A tryptophan on one of the target's strands lies in a largely hydrophobic patch, flanked by helices and an exposed strand edge. The target is the competence protein CoiA nuclease-like domain-containing protein from Dictyobacter, and a 94-residue minibinder meets it mainly through its first strand and second helix. All structures here are computed, so every effect on binding is a prediction, not a measurement.

Target sequence: MPFVAEHRTTGERIDITQHKTPHSDINQQDCICPLCGTDLFLRVGLIRQPHFAHRAQCTTQYQSHPETAAHRHGKLYLQHHLKEEFPEYTQATIELEVKLQPIWRVADLLVTFPTGVRQAHEIQLAVITTKELEERTNDYTSMGIDVVWWLGGEADKDHNRQWCVETFGYSLSIQYALE

Starting binder: MKKKKEKLKVKIDIYVNKKRVFPLEVEISSSSESDEERERRARRLVDESLKRVDKFLKSSDSDLSEEQKAKLRRDFIYALWFVFHALVFAFKKR

The two are predicted to dock like this:
Amino acid sequence: MPFVAEHRTTGERIDITQHKTPHSDINQQDCICPLCGTDLFLRVGLIRQPHFAHRAQCTTQYQSHPETAAHRHGKLYLQHHLKEEFPEYTQATIELEVKLQPIWRVADLLVTFPTGVRQAHEIQLAVITTKELEERTNDYTSMGIDVVWWLGGEADKDHNRQWCVETFGYSLSIQYALE
Amino acid sequence: MKKKKEKLKVKIDIYVNKKRVFPLEVEISSSSESDEERERRARRLVDESLKRVDKFLKSSDSDLSEEQKAKLRRDFIYALWFVFHALVFAFKKR
């Protein structure tokens, strides 16, 4: 979870993207990982977006999602721009990196509409089997959350697309290549 | 030594009834457009793509329920924004 920490003493969510000057607004000593409970470091550089980092590998029960710079940047832009650019999202609540219990998952982006409908957007780039895809979908469904799969990279395979079409009526694929 | 030229191709496909019904393909070059020109092209692409999706969803040939149509439209907005991000910001200099 590169954007969200938990406050050591209050348990409150600390979203680094909500701070204009995170190096002065956030006390690094207060920040623990919401998943494993270890101390987090504040990374504020000239090039990268401000984010939290572990000193060691996170040892959580939560299923982790591999992070790329593009994936991290994309989550930030969706949070910022969905409400401003698209009328359907104007009245929605949008949250990054939402810890979901009892299923022990972290949603990349959770959208809550005024109707109470909740929608999780998952960009799947790493290899995944249809069995795993179904298991993760069932976890979201058990919480009443509608999951949207974006199949890319190694996950964008015929058997996964076919499973999505059979399950949802359609499948969404996203591919990009840098040349 | 000059910086390497970069091209970013982004492809978004929608599959309905095992058919690919909405291929969206965009190429971005770091050497051919200003940031302002790239942003204008990205916004036009988003607008055109949303119109194409709306036309497809109004067609009696879509084979989707009204609930599935509404859901696909909402989900597709995420895809359009991802393409917009790729067009505007993957090559933006600091």
């Amino acid at each position: 979870m590169p954007f969200v920490a938990e406050h050591r003493t209050t348990g409150e969510r600390i979203d680094i993207t909500q701070h204009k000057t995170p190096h002065s607004d956030i006390n690094q000593q207060d920040c623990i990982c919401p998943l494993c409970g270890t101390d987090l470091f504040l990374r504020v550089g000239l090039i990268r977006q401000p984010h939290f980092a572990h000193r060691a590998q996170c040892t959580t029960q939560y299923q982790s999602h591999p992070e790329t710079a593009a994936h991290r940047h994309g989550k930030l832009y969706l949070q910022h721009h969905l409400k401003e650019e698209f009328p359907e999202y104007t009245q929605a609540t949008i949250e990054l990196e939402v810890k979901l219990q009892p299923i022990w998952r972290v949603a990349d982006l959770l959208v809550t509409f005024p109707t109470g409908v909740r929608q999780a957007h998952e960009i799947q780039l790493a290899v995944i089997t249809t069995k795993e895809l179904e298991e993760r979908t069932n976890d979201y469904t058990s919480m009443g959350i509608d999951v949207v799969w974006w199949l890319g990279g190694e996950a964008d395979k015929d058997h996964n697309r076919q499973w999505c079409v059979e399950t949802f009526g359609y499948s969404l694929s996203i591919q990009y290549a840098l040349e | 030594m000059k910086k390497k030229k970069e091209k970013l191709k982004v492809k978004i496909d929608i599959y309905v009834n095992k058919k690919r019904v909405f291929p969206l393909e965009v190429e971005i070059s770091s050497s051919s457009e200003s940031d302002e020109e790239r942003e204008r092209r990205a916004r036009r692409l988003v607008d055109e793509s949303l119109k194409r999706v709306d036309k497809f969803l109004k067609s009696s040939d879509s084979d989707l329920s009204e609930e599935q149509k509404a859901k696909l439209r909402r989900d597709f907005i995420y895809a359009l924004w991802f393409v917009f991000h790729a067009l505007v910001f993957a090559f933006k200099k600091r």

Binder L72 rests on target Y170, while binder R74 lies against target F113 and hydrogen-bonds through its backbone to Y89. How would affinity compare with L72Y/R74K?

It is predicted to be far lower, with no reliable placement of the binder. Tyrosine may crowd target Y170, but either replacement could be responsible.

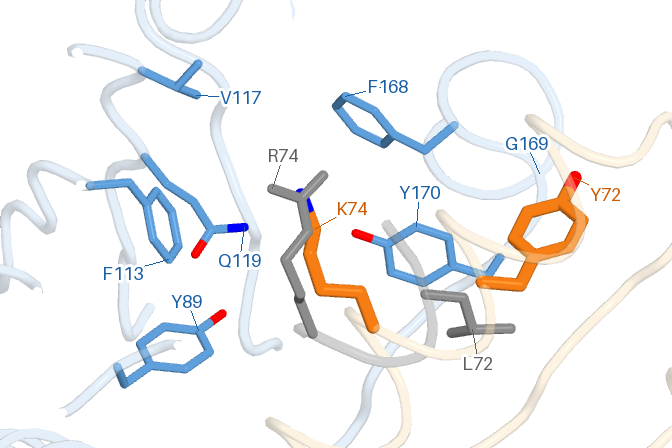
L72Y/R74K near target Y89, F113 and Y170, with old side chains gray, new ones orange and target residues blue. Each close-up shows one of several predicted models, with close polar atoms joined by dashes; some don't hold up in repeat predictions, and the text doesn't count them.

Binder R43 forms a salt bridge with target E85, R74 meets target Y89 and F113, and W81 covers target Y77, L78, H81, E85 and F86. Is there any benefit from R43L/R74K/W81F?

None: it is a large predicted liability, and the bound arrangement is uncertain. Losing a charge pair while shrinking an aromatic contact could explain it.

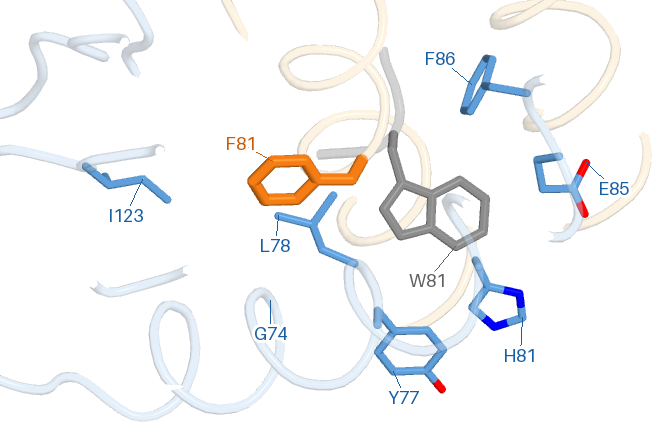
W81F, laid onto the earlier pose, near target Y77, L78, H81 and F86.

Binder D13 pairs its backbone with target S173, and R74 sits against target F113. Is D13S/R74E affinity-enhancing, affinity-reducing or neutral?

It is computed to be strongly affinity-reducing, and no dependable complex emerges. Serine can still pair its backbone, so a plausible cause is the new negative charge near target E88.

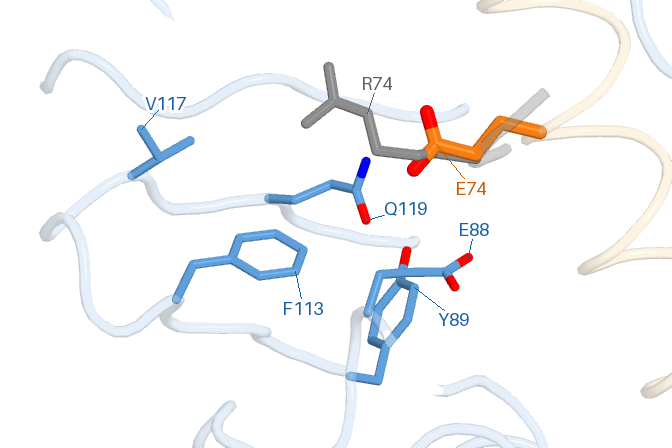
R74E beside target E88, Y89 and F113.

On the binder's first strand, E6 grazes target E179 and I12 leans on target I174. Would E6I/I12N hurt binding?

Yes, it is predicted to hurt badly, leaving the binder's position unresolved. Polar asparagine probably suits the nonpolar neighbor poorly, though its effect is not isolated.

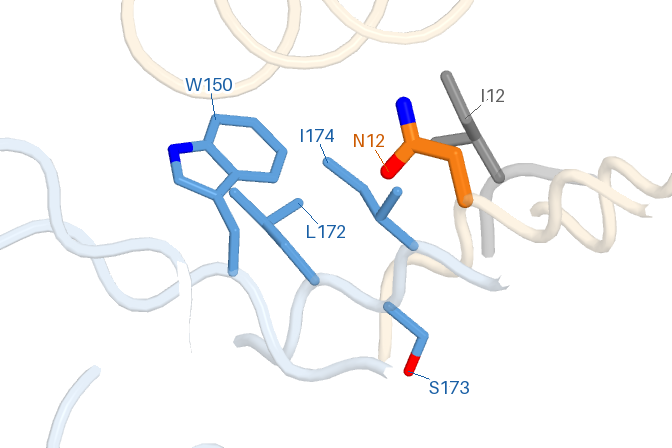
I12N near target W150, L172 and I174.

Binder V46 touches target F86, while D75 hydrogen-bonds to target Q119 and Y170 and rests on V148. Does V46L/D75Y make binding tighter, looser or the same?

Much looser, by prediction, with no trustworthy pose. A bulky ring may not fit where the short aspartate makes its hydrogen bonds.

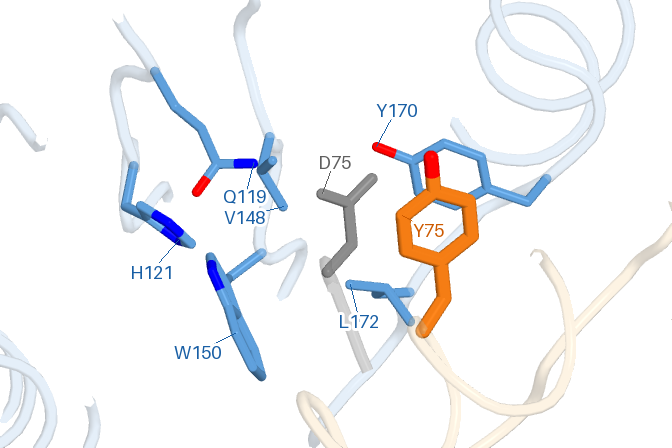
D75Y among target Q119, V148 and Y170.

Binder L64 lies on target G169, L72 on target Y170, and Y78 among target L78, H121, I123 and W150. How would a design with L64F/L72G/Y78R compare?

Its expected affinity is far lower, and its contacts cannot be assigned. Removing a leucine contact and pushing a charge into a mostly nonpolar pocket are both plausible costs.

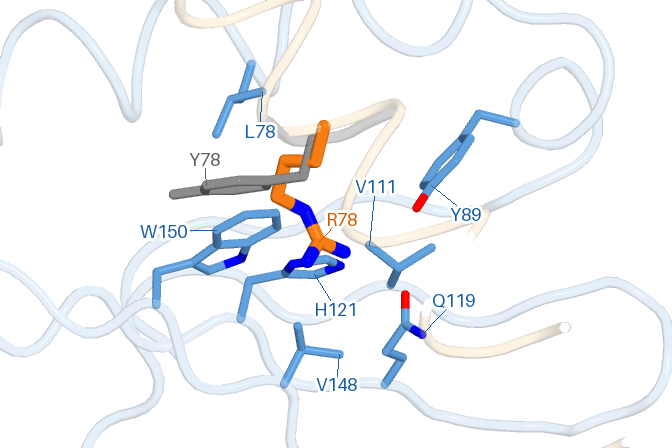
Y78R, superimposed on the earlier pose, near target L78, H121 and W150.

Binder K71 forms a salt bridge with target D146 and a hydrogen bond with Y170, R74 meets target Y89 and F113, and A79 rests on target W150. Does K71R/R74L/A79G bring any benefit?

Yes, a large predicted benefit, and this replaces the start as the best design so far. L74 keeps the backbone hydrogen bond and nestles against target E88, Y89 and F113. R71 and G79 only brush the target, and binder L8 leaves target Y176. Leucine probably suits its aromatic neighbors better than a charged residue does, but the gain belongs to the whole set.

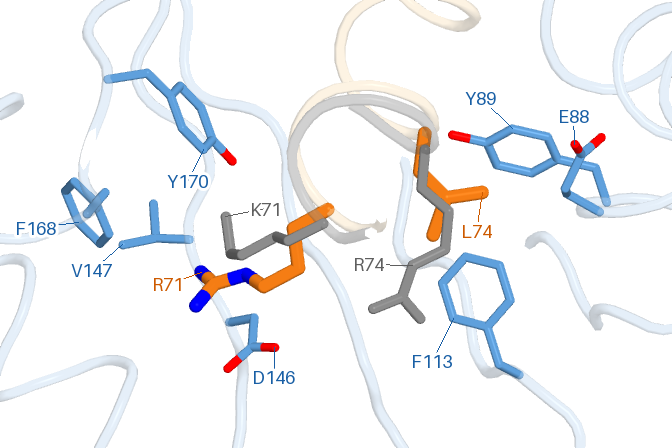
K71R and R74L with target E88, Y89, F113, D146 and Y170.

Binder D13 pairs with the backbone of target S173, and G79 skims target W150. Does D13E/G79A enhance affinity, reduce it or leave it alone?

It reduces modelled affinity. A79 regains the packing against target W150, while E13 keeps its backbone bond but approaches target D156. Repulsion between these acids may be the cost, although alanine could also contribute.

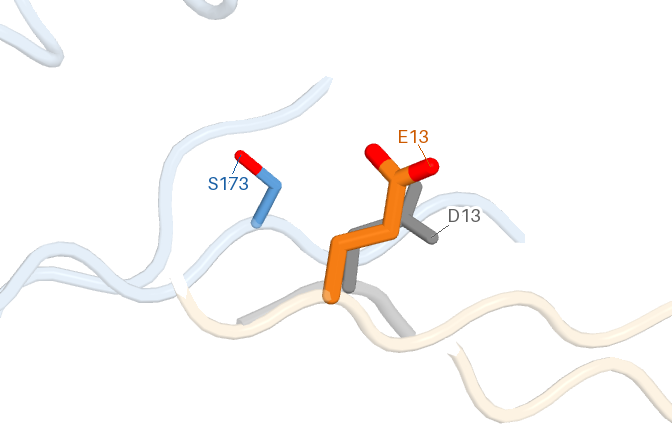
D13E opposite target S173.

Binder K9 pairs its backbone with target A177 and touches E179, while L74 lies against target E88, Y89 and F113. Would K9R/L74Y weaken binding?

Yes, it is expected to. R9 keeps the backbone bond but loses the contact with target E179, and Y74 retains leucine's partners. The lost contact or a poorer fit of the larger ring might be responsible.

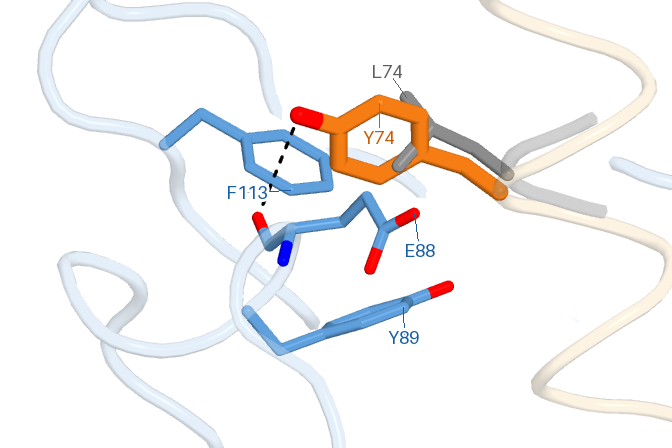
L74Y against target E88, Y89 and F113.

The binder's loop residue N17 just reaches target V165, and D75 hydrogen-bonds to target Q119 and Y170 beside V148. Is binding tighter, looser or unchanged with N17L/D75M?

It is predicted to be far looser, without a credible bound structure. Both designs that replace D75 fare badly, suggesting that its polar contacts matter, though each carries another replacement.

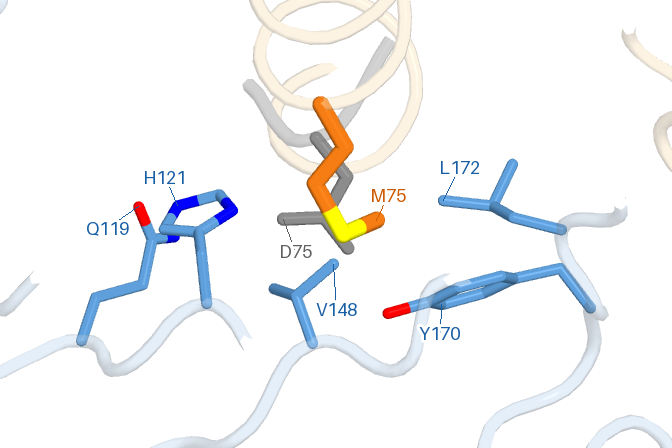
D75M near target Q119, V148 and Y170.

Binder L8 now rests on target L178, and K11 pairs its backbone with target Q175. Imagine the best design so far with L8M/K11R: how would affinity compare?

Predicted affinity is higher, and both replacements are carried forward. M8 lightly touches target Y176, A177 and L178, and R11 keeps the same backbone bond. These contacts do not explain the gain.

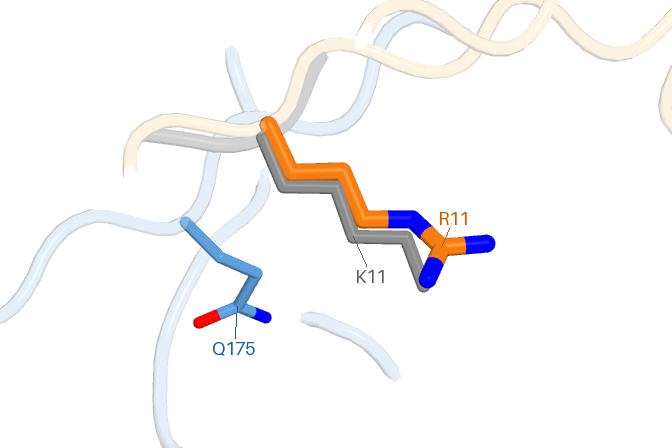
K11R beside target Q175.

Binder Y78 contacts target L78, L82 and H121, while W81 spreads over target Y77, H81, L82, E85 and F86. Is anything gained from Y78F/W81G?

Yes, there is a predicted benefit, making this the best design so far. F78 keeps tyrosine's partners and adds target Y89, L109, V111 and W150, while G81 merely grazes target L78. Binder I77 gains target E88, and binder L50 loses target F86. Shedding the hydroxyl, the neighboring bulk or both may let the ring settle deeper into the hydrophobic pocket.

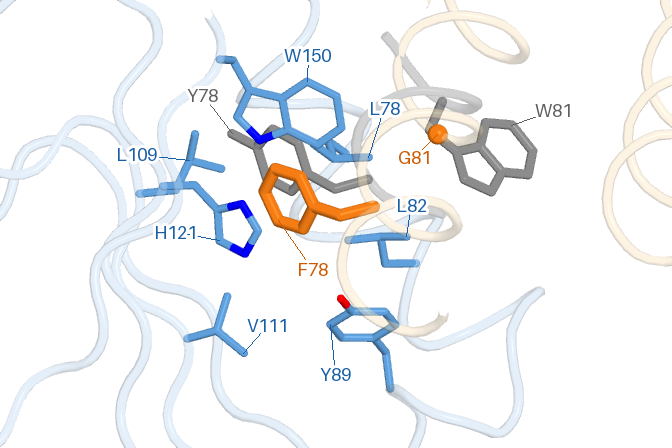
Y78F/W81G with target L78, L82, Y89, L109, V111, H121 and W150.

Binder I12 sits on target I174, and R73 forms a salt bridge with target E88. Would you class I12M/R73L as enhancing, reducing or neutral for affinity?

The prediction is affinity-reducing. M12 shifts to target W150, L73 makes no lasting contact, and binder F78 loses target V111. New packing of binder K7 on target E179 and binder I14 on target L172 apparently cannot offset these changes, including the missing salt bridge.

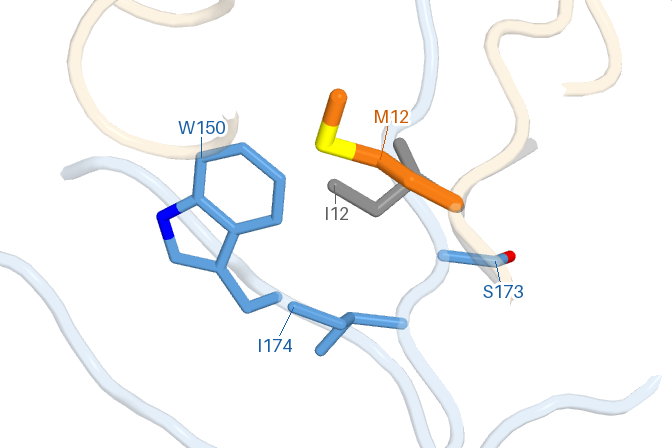
I12M near target W150, S173 and I174.

Binder Y15 lies on target R161 and pairs with the backbone of S171, while A86 hardly reaches target Y176. Would Y15W/A86F hurt binding?

No, it is predicted to have no real effect, and it is not kept. W15 adds packing on target S171 and a hydrogen bond to S173, and F86 meets target A70 and Y176. Target W150 trades binder F78 for I12, so gains and losses may cancel.

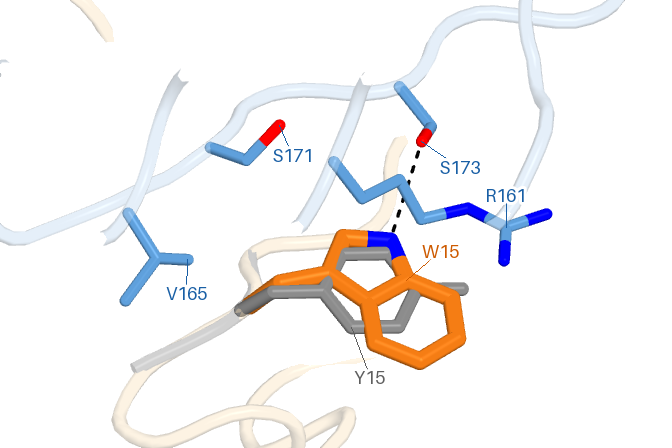
Y15W beside target R161, S171 and S173.

Binder F78 fills the pocket that includes target L109, V111 and W150, and G81 brushes target L78. What is the verdict on F78D/G81Y: tighter, looser or the same?

Modelled binding is much looser. D78 hydrogen-bonds to target Y89 and H121, and Y81 recovers the former tryptophan's contacts and hydrogen-bonds to target E85. However, binder V46, L74 and I77 lose target F86, F113 and E88, respectively. Burying a charge in place of the ring is the likely main cost.

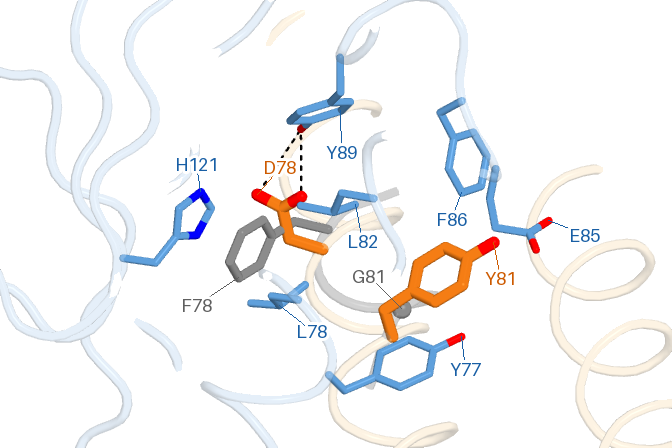
F78D/G81Y among target Y77, E85, F86, Y89 and H121.

Binder F84 touches target H81, and binder H85 rests on target H73, G74 and Y77. How would affinity change with F84K/H85F?

It is expected to be comparable, so the best design so far stands. K84 forms a salt bridge with target E85, and F85 keeps histidine's partners. Binder E39 now also lies near target E85, where repulsion may offset the new attraction.

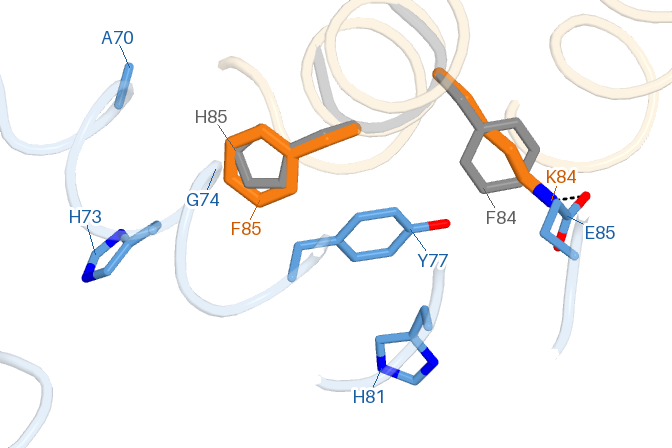
F84K/H85F near target H73, G74, Y77, H81 and E85.

The best design overall carries L8M/K11R/K71R/R74L/Y78F/A79G/W81G. It has a confidently modelled interface and is predicted to bind far better than the start.

Final binder: MKKKKEKMKVRIDIYVNKKRVFPLEVEISSSSESDEERERRARRLVDESLKRVDKFLKSSDSDLSEEQKARLRLDFIFGLGFVFHALVFAFKKR

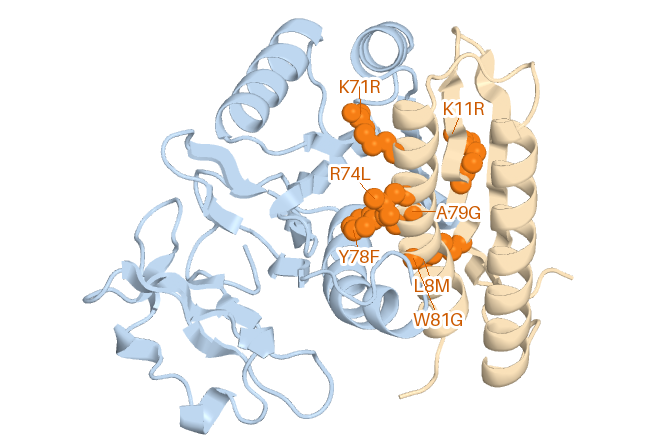
The final complex, with the target pale blue, the binder pale orange and side chains that differ from the start as orange spheres.

The predictions favor a binder whose positions 7, 9, 11, 13 and 15 pair backbones with the target strand from E179 to S171, with isoleucine at 12 against target I174. On the second helix, they favor phenylalanine at 78 for the pocket beside target W150, leucine at 74 against target Y89 and F113, and leucine at 72 on target Y170. Glycine is accommodated at 79 and 81 alongside these residues. The polar contacts worth preserving appear to be binder D75 with target Y170, binder R73 with target E88, and binder R43 with target E85.

The predictions disfavor designs with a charge at binder position 78, lysine, glutamate or tyrosine at 74, a bulky residue at 75, asparagine or methionine at 12, or a longer acid at 13. Larger rings at 15 and 86 bring no computed gain. Because every design combines replacements, each single-position preference remains an inference.